# Fitting a minibinder to the ubiquitin-like domain of Otu1

This site poses a mixed chemical problem: lysines and glutamates lie close to exposed backbone and to a loop bearing a tyrosine and two prolines. A binder has to accommodate charged, polar and nonpolar groups within a small area. The target is the ubiquitin-like domain of ubiquitin thioesterase Otu1 from Drosophila melanogaster, and the binder is a helical protein of 94 residues.

Target sequence: FSVKLKSKKGQFIVNDLNEHTTLGELKTKIVQATDIEATQLHVLVGYPPKPLDLSQQQEQRALKAVGINSGETLIVEEKAAPA

Starting binder: SEYAELYRSLSPEGKELFFRFDMADDFLFEVKMQRDSRSPEEIIAKVRSRFRGMFEWLRERLGERVARFMIRVNRRMLVRLLREEGLDEYANLQ

Predicted starting complex, target first:
Amino acid sequence: FSVKLKSKKGQFIVNDLNEHTTLGELKTKIVQATDIEATQLHVLVGYPPKPLDLSQQQEQRALKAVGINSGETLIVEEKAAPA
Amino acid sequence: SEYAELYRSLSPEGKELFFRFDMADDFLFEVKMQRDSRSPEEIIAKVRSRFRGMFEWLRERLGERVARFMIRVNRRMLVRLLREEGLDEYANLQ
Repeated sequence: FSVKLKSKKGQFIVNDLNEHTTLGELKTKIVQATDIEATQLHVLVGYPPKPLDLSQQQEQRALKAVGINSGETLIVEEKAAPA
Repeated sequence: SEYAELYRSLSPEGKELFFRFDMADDFLFEVKMQRDSRSPEEIIAKVRSRFRGMFEWLRERLGERVARFMIRVNRRMLVRLLREEGLDEYANLQ
């Protein structure tokens, strides 16, 4: 089970996932791959891109429950500062 | 050349979206990750649904002409990539 991360730093593959992997575990791997602070992450899932809710209330949810499957593309960005 | 002219006409934001959403490579990755667990027909049906959803998403942001162009280019590129990888069954379904 693998997903692709697309960020301004490049593309990364996150391996060794399964349907029981939690969103919190995925968030940690995204931070490690992109060096974007966890509180600044803006993640879009799939095509068409949909925002992924990474709040602490969601961290225990399995990837399957949030609709993330093998081969999914995640677009990873830093949140825009309010102007 | 028609594609080159349309690309050059895009705003800076449109050009960024064009490069950001390299759908063909991402959909190839999805096909390769799913092919051991799902039928070719199931996988391509999902890919078609993704192209349709992306057309609607892009149309709202860049207009119908640009959206149609981006989808056409990426669908043609995906077919090419699938054949290069020896996945002709998937390319023929697309």

All structures and verdicts on binding here come from computation, not from experiments. Each trial makes substitutions in the best design so far and is judged against it.

## Helix 3 and its neighbours

Trial 1, F29Q with M33Y, gives a large predicted loss. Beforehand, binder Phe29 lies across target Ser2, Val3, Lys4, Ile13 and Gly71, while binder Met33 rests against target Ser70 and Gly71. The variant cannot be placed reliably on the target. Trading a broad ring for a polar amide may be the cause, although the bulkier Tyr33 could contribute.

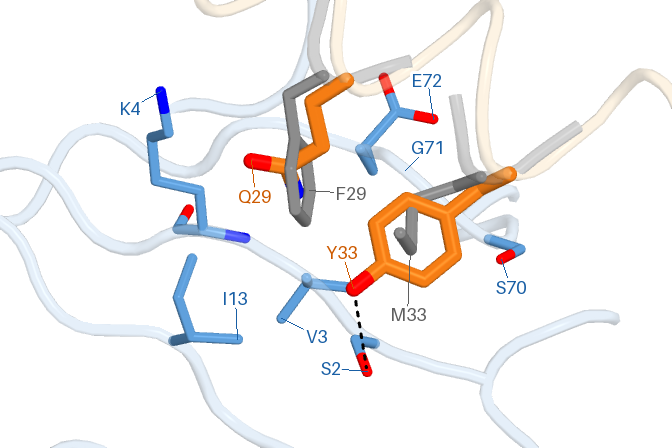
F29Q and M33Y near target Val3, Ile13 and Gly71, with old side chains gray, new ones orange and target residues blue. The close-ups each come from a single predicted structure, whose polar contacts are dashed; only those that persist from model to model count as bonds in the text.

Trial 2 pairs F21Y with D26N and is predicted to be harmless, but is not kept. Binder Asn26 hydrogen-bonds to target Lys4 and Tyr47, giving up the aspartate's salt bridges to Lys4 and Lys6. Binder Tyr21 retains target Pro49 and Ile75 but leaves Tyr47. A neutral polar group seems able to stand in for the charge at 26.

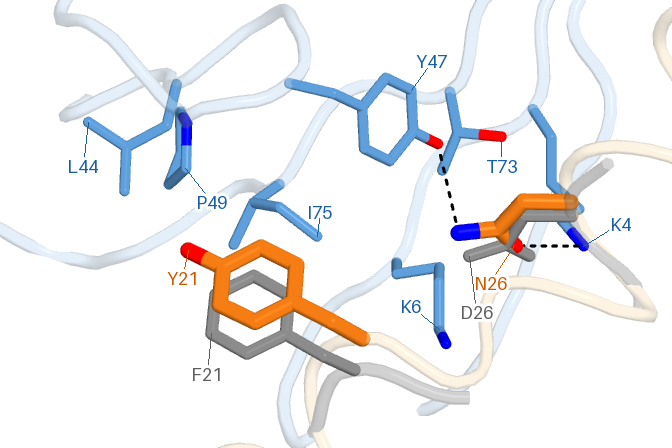
D26N and F21Y among target Lys4, Lys6, Tyr47, Pro49 and Ile75.

In trial 3, D22Y and D26L are predicted to be very harmful. Binder Asp22 only grazes target Lys6, whereas Asp26 pairs with target Lys4 and Lys6. No dependable complex emerges without them. Removing both carboxylates may leave these lysines beside bulky groups that cannot balance their charge.

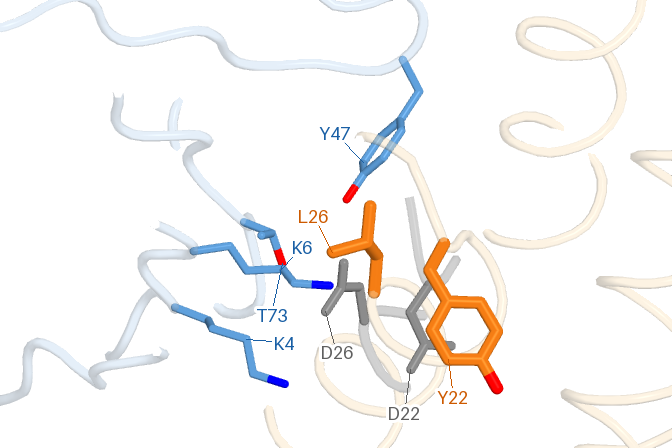
D26L and D22Y beside target Lys4, Lys6, Tyr47 and Thr73.

Trial 4 brings D25E and S37R, a predicted gain, and both carry forward. Binder Glu25 only brushes target Lys4, as the aspartate does, and Arg37 comes just within reach of target Phe1 and Ser70, where serine has no steady contact. Binder Glu30 also ends up near the like charge of target Glu72. These contacts do not explain the gain.

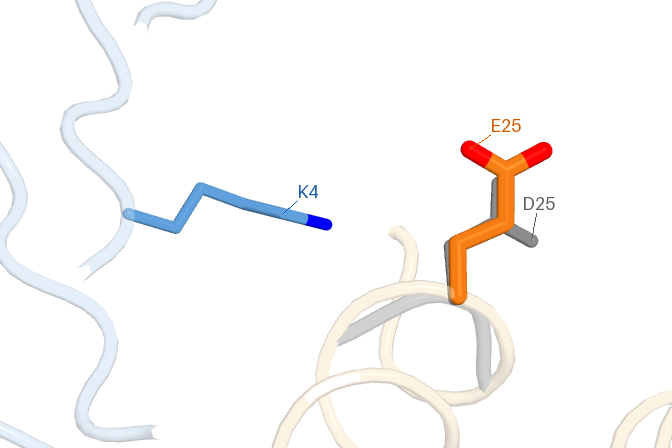
D25E next to target Lys4.

In trial 5, D26P and M33E are predicted to be helpful, and both are kept. Binder Pro26 sits against target Tyr47 and Thr73 without the old salt bridges, but binder Asp22 now pairs with target Lys6. Binder Glu33 hydrogen-bonds to target Ser70, which methionine merely touches, and the close approach of binder Glu30 to target Glu72 disappears. Together these shifts may outweigh the lost bridges.

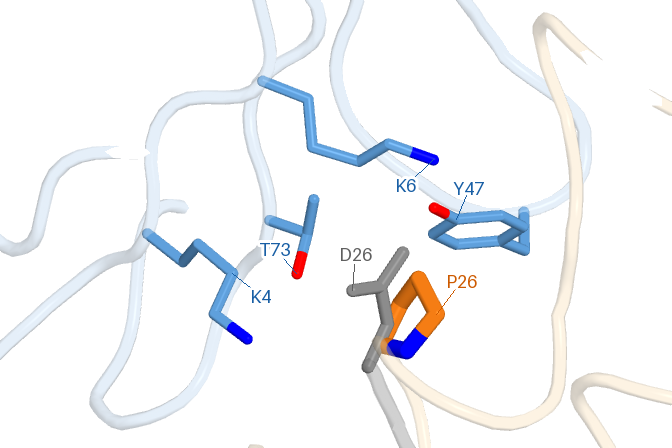
D26P facing target Lys4, Lys6, Tyr47 and Thr73.

## The tyrosine–proline loop and the adjoining strands

Trial 6 combines E25D, E30D and W57F for a predicted loss. Binder Glu25 forms a salt bridge with target Lys4 in the best design so far, and the shorter Asp25 hardly reaches it. Binder Asp30 still meets target Gly71, and Phe57 still covers target Pro48 and Pro49. The bridge from binder Arg50 to target Glu72 also goes, so weaker charge pairing is a plausible cause.

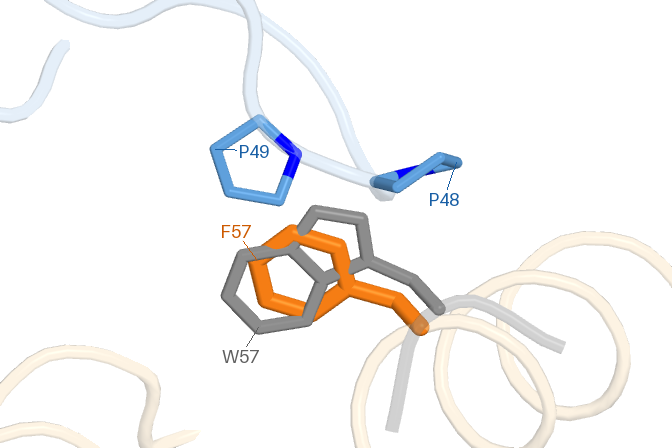
W57F against target Pro48 and Pro49.

Trial 7, R50D with M54Y, is predicted to be strongly harmful. Binder Arg50 normally lies on target Tyr47 and pairs with Glu72, while binder Met54 fits against target Tyr47 and Pro48. The variant has no trustworthy placement. Charge reversal, a rigid ring crowding the loop, or both could be responsible.

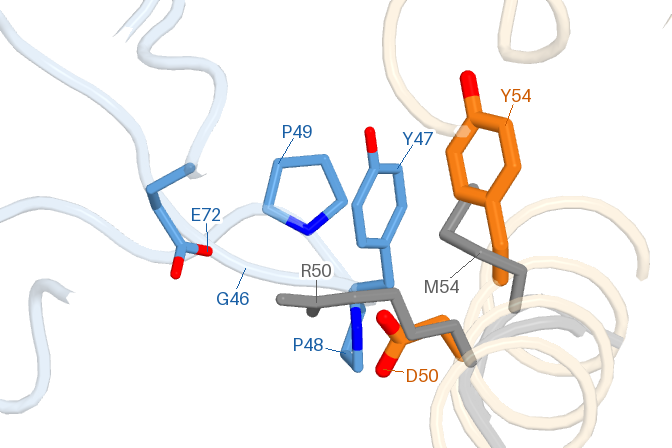
M54Y and R50D near target Tyr47, Pro48, Pro49 and Glu72.

A large predicted loss follows F21A and F29V in trial 8. The binder gives up the Phe21 ring on target Leu44, Pro49 and Ile75, and the Phe29 ring on target Ser2, Val3, Lys4 and Gly71. Its position becomes uncertain. Valine may be too short to cover the second patch, but this trial cannot separate the substitutions.

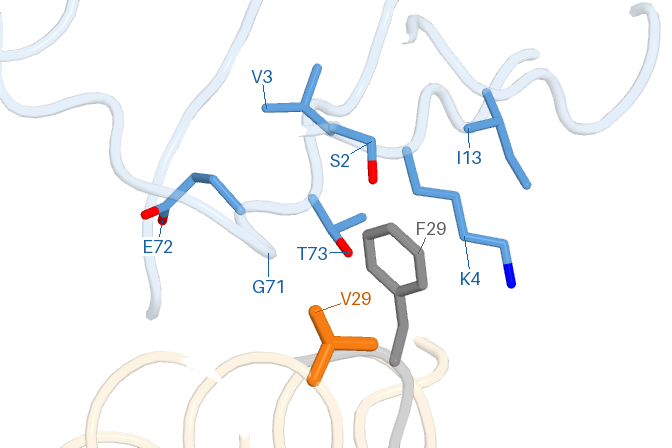
F29V by target Ser2, Val3, Lys4, Ile13 and Gly71.

Trial 9 makes P26D, F27L and W57Y, which are predicted to be harmless and are not adopted. Binder Asp26 regains its bridges to target Lys4 and Lys6 as binder Asp22 loses its own, perhaps an even exchange. Binder Leu27 keeps the contact with target Tyr47, and Tyr57 holds target Pro48 but not Pro49.

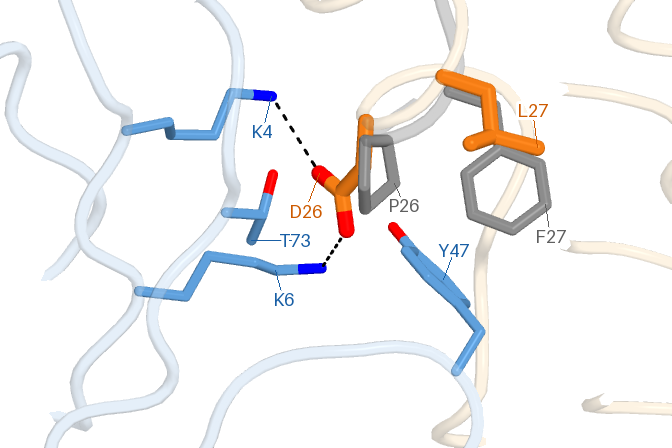
P26D and F27L with target Lys4, Lys6, Tyr47 and Thr73.

Trial 10, P26D with R50E, yields neither a predicted gain nor a loss, so the best design so far stands. Binder Asp26 again pairs with both target lysines, while binder Glu50 puts a like charge beside target Glu72 in place of a salt bridge. The arginine's bridge appears dispensable, at least with Asp26 present.

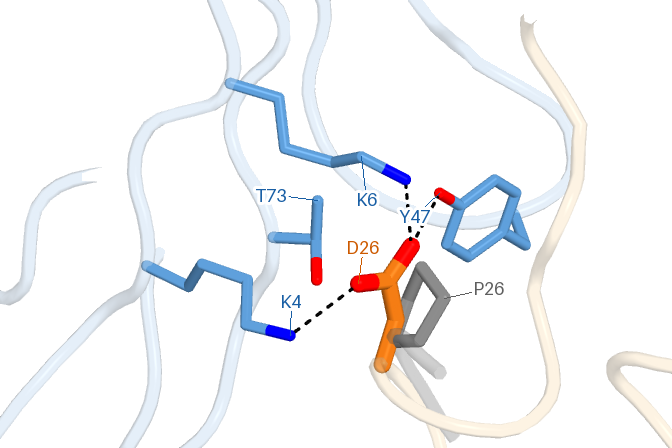
P26D opposite target Lys4, Lys6, Tyr47 and Thr73.

In trial 11, G53M and M54L are predicted to be very harmful. Binder Gly53 scarcely meets target Pro48, and Met54 nestles against target Tyr47 and Pro48. The variant gives no credible arrangement to inspect. A new side chain at 53 may crowd the loop, or branched leucine may fit it less well than flexible methionine.

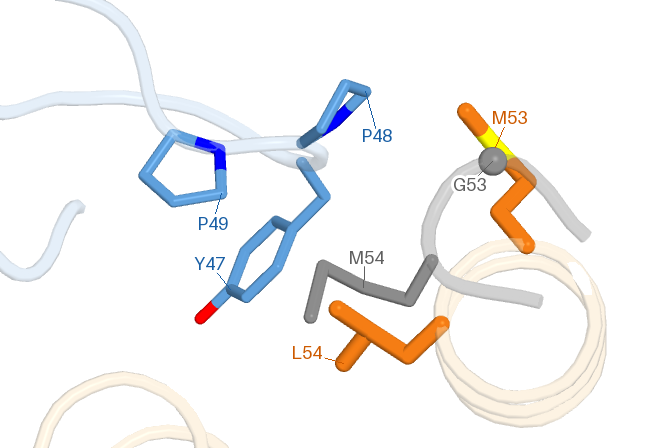
M54L and G53M beside target Tyr47, Pro48 and Pro49.

## The lysine strand and the serine–glycine loop

Trial 12 introduces F29G, E33S and Q34N, with a large predicted loss. Glycine removes the binder's Phe29 ring from the target's first strand. The other substitutions shorten binder Glu33 and Gln34, which both hydrogen-bond to target Ser70. New contacts cannot be assigned with confidence, but lost packing and lost reach may both matter.

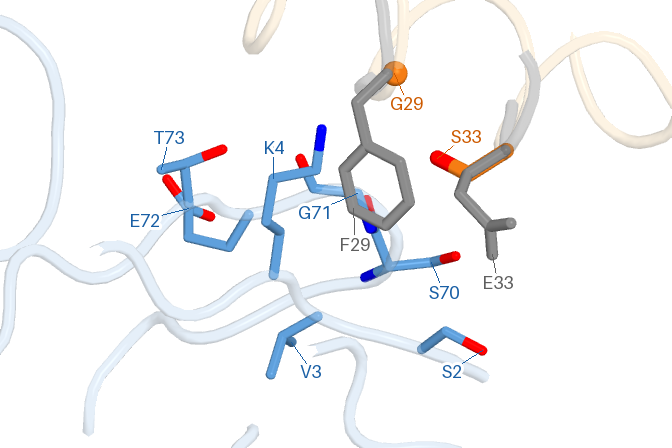
F29G and E33S laid onto the earlier design's pose, near target Ser2, Lys4, Ser70 and Gly71.

Trial 13, with F21G, P26D and W57Y, is predicted to be helpful, and all three carry forward. Binder Gly21 loses the ring's contacts, Asp26 bridges target Lys4 and Lys6, and binder Tyr57 covers both target prolines. Binder Phe19 gains packing and a backbone hydrogen bond with target Lys6, and binder Glu16 pairs with target Lys8. Trial 9 shares P26D and W57Y without a gain, so glycine may let helix 2 settle differently, though F27L clouds that comparison.

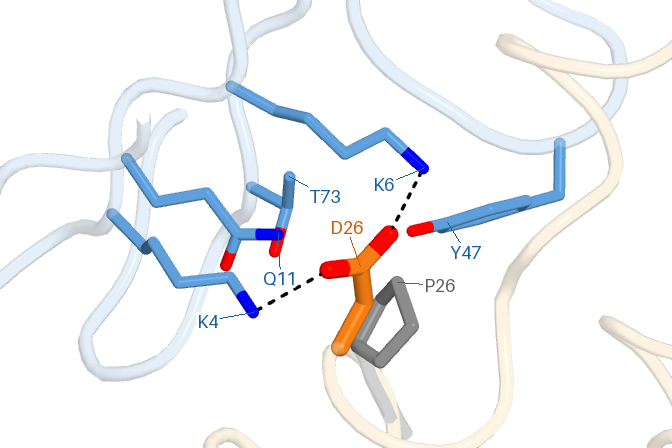
P26D amid target Lys4, Lys6, Gln11, Tyr47 and Thr73.

D22Q and E30T give a predicted gain in trial 14 and are retained. Binder Gln22 preserves the backbone hydrogen bond to target Lys6. Binder Thr30 hydrogen-bonds to the backbone of target Gly71, where glutamate only makes a packing contact. That bond and less negative charge near target Glu72 could explain the gain, but neither substitution is tested alone.

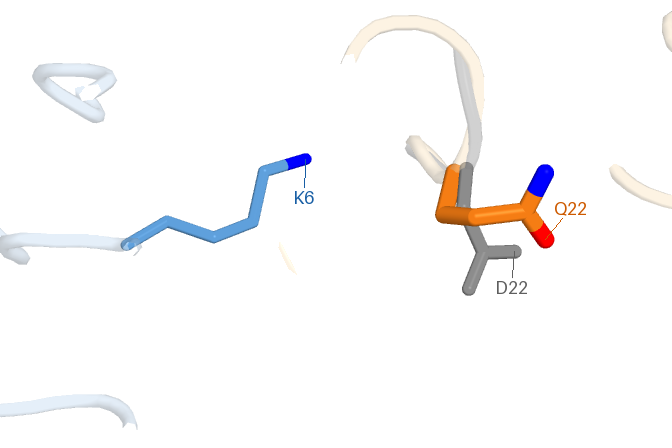
D22Q alongside target Lys6.

Trial 15 combines E25R, F27Q and F29Q and is predicted to be severely harmful. Binder Glu25, at the edge of target Lys4, turns positive. Amides replace binder Phe27 on target Tyr47 and binder Phe29 on the target's first strand. No reliable complex results, plausibly because nonpolar cover is lost, with charge repulsion a possible addition.

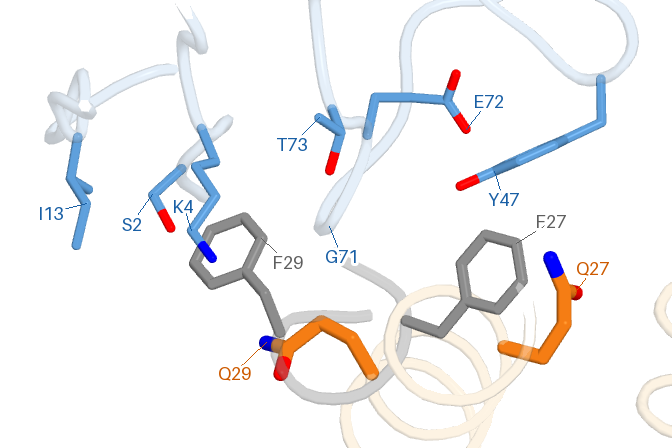
F29Q and F27Q near target Lys4, Ile13, Tyr47 and Gly71.

## Helix 4 and the rim of the site

In trial 16, T30Y, I44K and R59K are predicted to be harmless, and none is kept. Binder Tyr30 only skims target Ser70, Gly71 and Glu72, without threonine's hydrogen bond. Binder positions 44 and 59 make no lasting target contact before or after. The bond at 30 therefore seems optional.

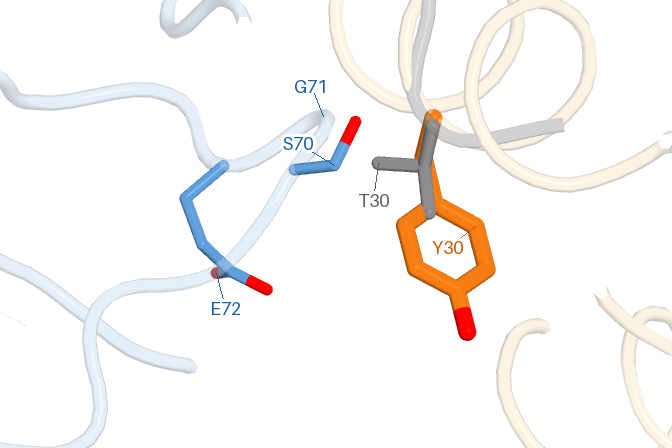
T30Y by target Ser70, Gly71 and Glu72.

Trial 17, M54F with Y57W, produces a large predicted loss. Binder Phe54 still touches target Tyr47 and Pro49, and binder Trp57 still touches both prolines, although binder Phe19 loses target Ser7. The contacts do not account for so large a change. Because earlier designs accommodate Trp57, Phe54 is the likelier cause.

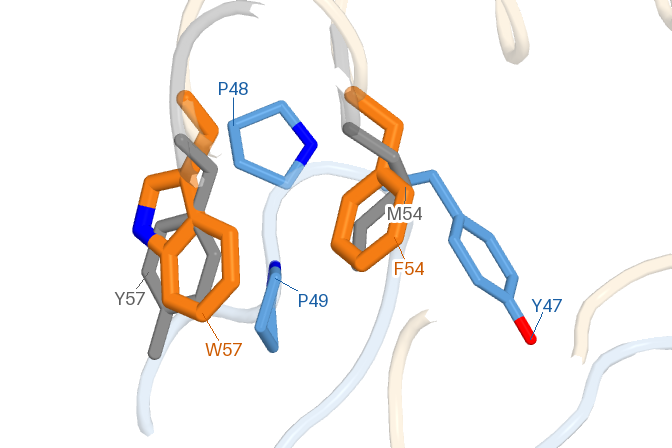
M54F and Y57W against target Tyr47, Pro48 and Pro49.

## The whole interface

The best design overall comes from trial 14, a large predicted gain over the start with a confidently modelled interface. It carries F21G, D22Q, D25E, E30T, M33E, S37R and W57Y, with position 26 back at aspartate.

Final binder: SEYAELYRSLSPEGKELFFRGQMAEDFLFTVKEQRDRRSPEEIIAKVRSRFRGMFEYLRERLGERVARFMIRVNRRMLVRLLREEGLDEYANLQ

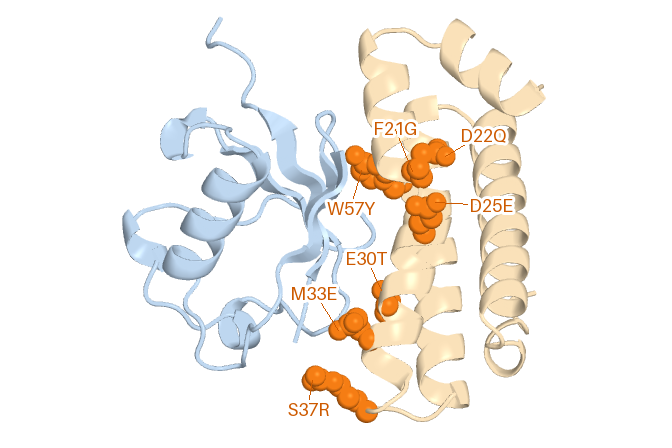
The final complex, with the target pale blue, the binder pale orange and side chains that differ from the start as orange spheres.

The predictions favor two nonpolar anchors on the binder: Phe29 across the target's first strand and Gly71, and flexible Met54 against its tyrosine–proline loop. Every trial replacing either gives a large predicted loss, though always alongside other substitutions. A nonpolar side chain at binder 27 and an aromatic one at 57 complete the cover of that loop.

Around these anchors, the favored binder offers Asp26 to target Lys4 and Lys6, Arg20 to target Glu77, and Arg50 to target Glu72. Binder residues 19 and 22 make backbone hydrogen bonds with target Lys6, and polar side chains at 30, 33 and 34 meet target Ser70 and Gly71. This layer appears more adaptable: in the combinations tried, binder 26 accepts asparagine or proline, 50 accepts glutamate, and 21 needs no ring. The predictions argue against small or polar residues at 29, rings or branching at 54, and replacing the acids at both 22 and 26 with bulky uncharged side chains.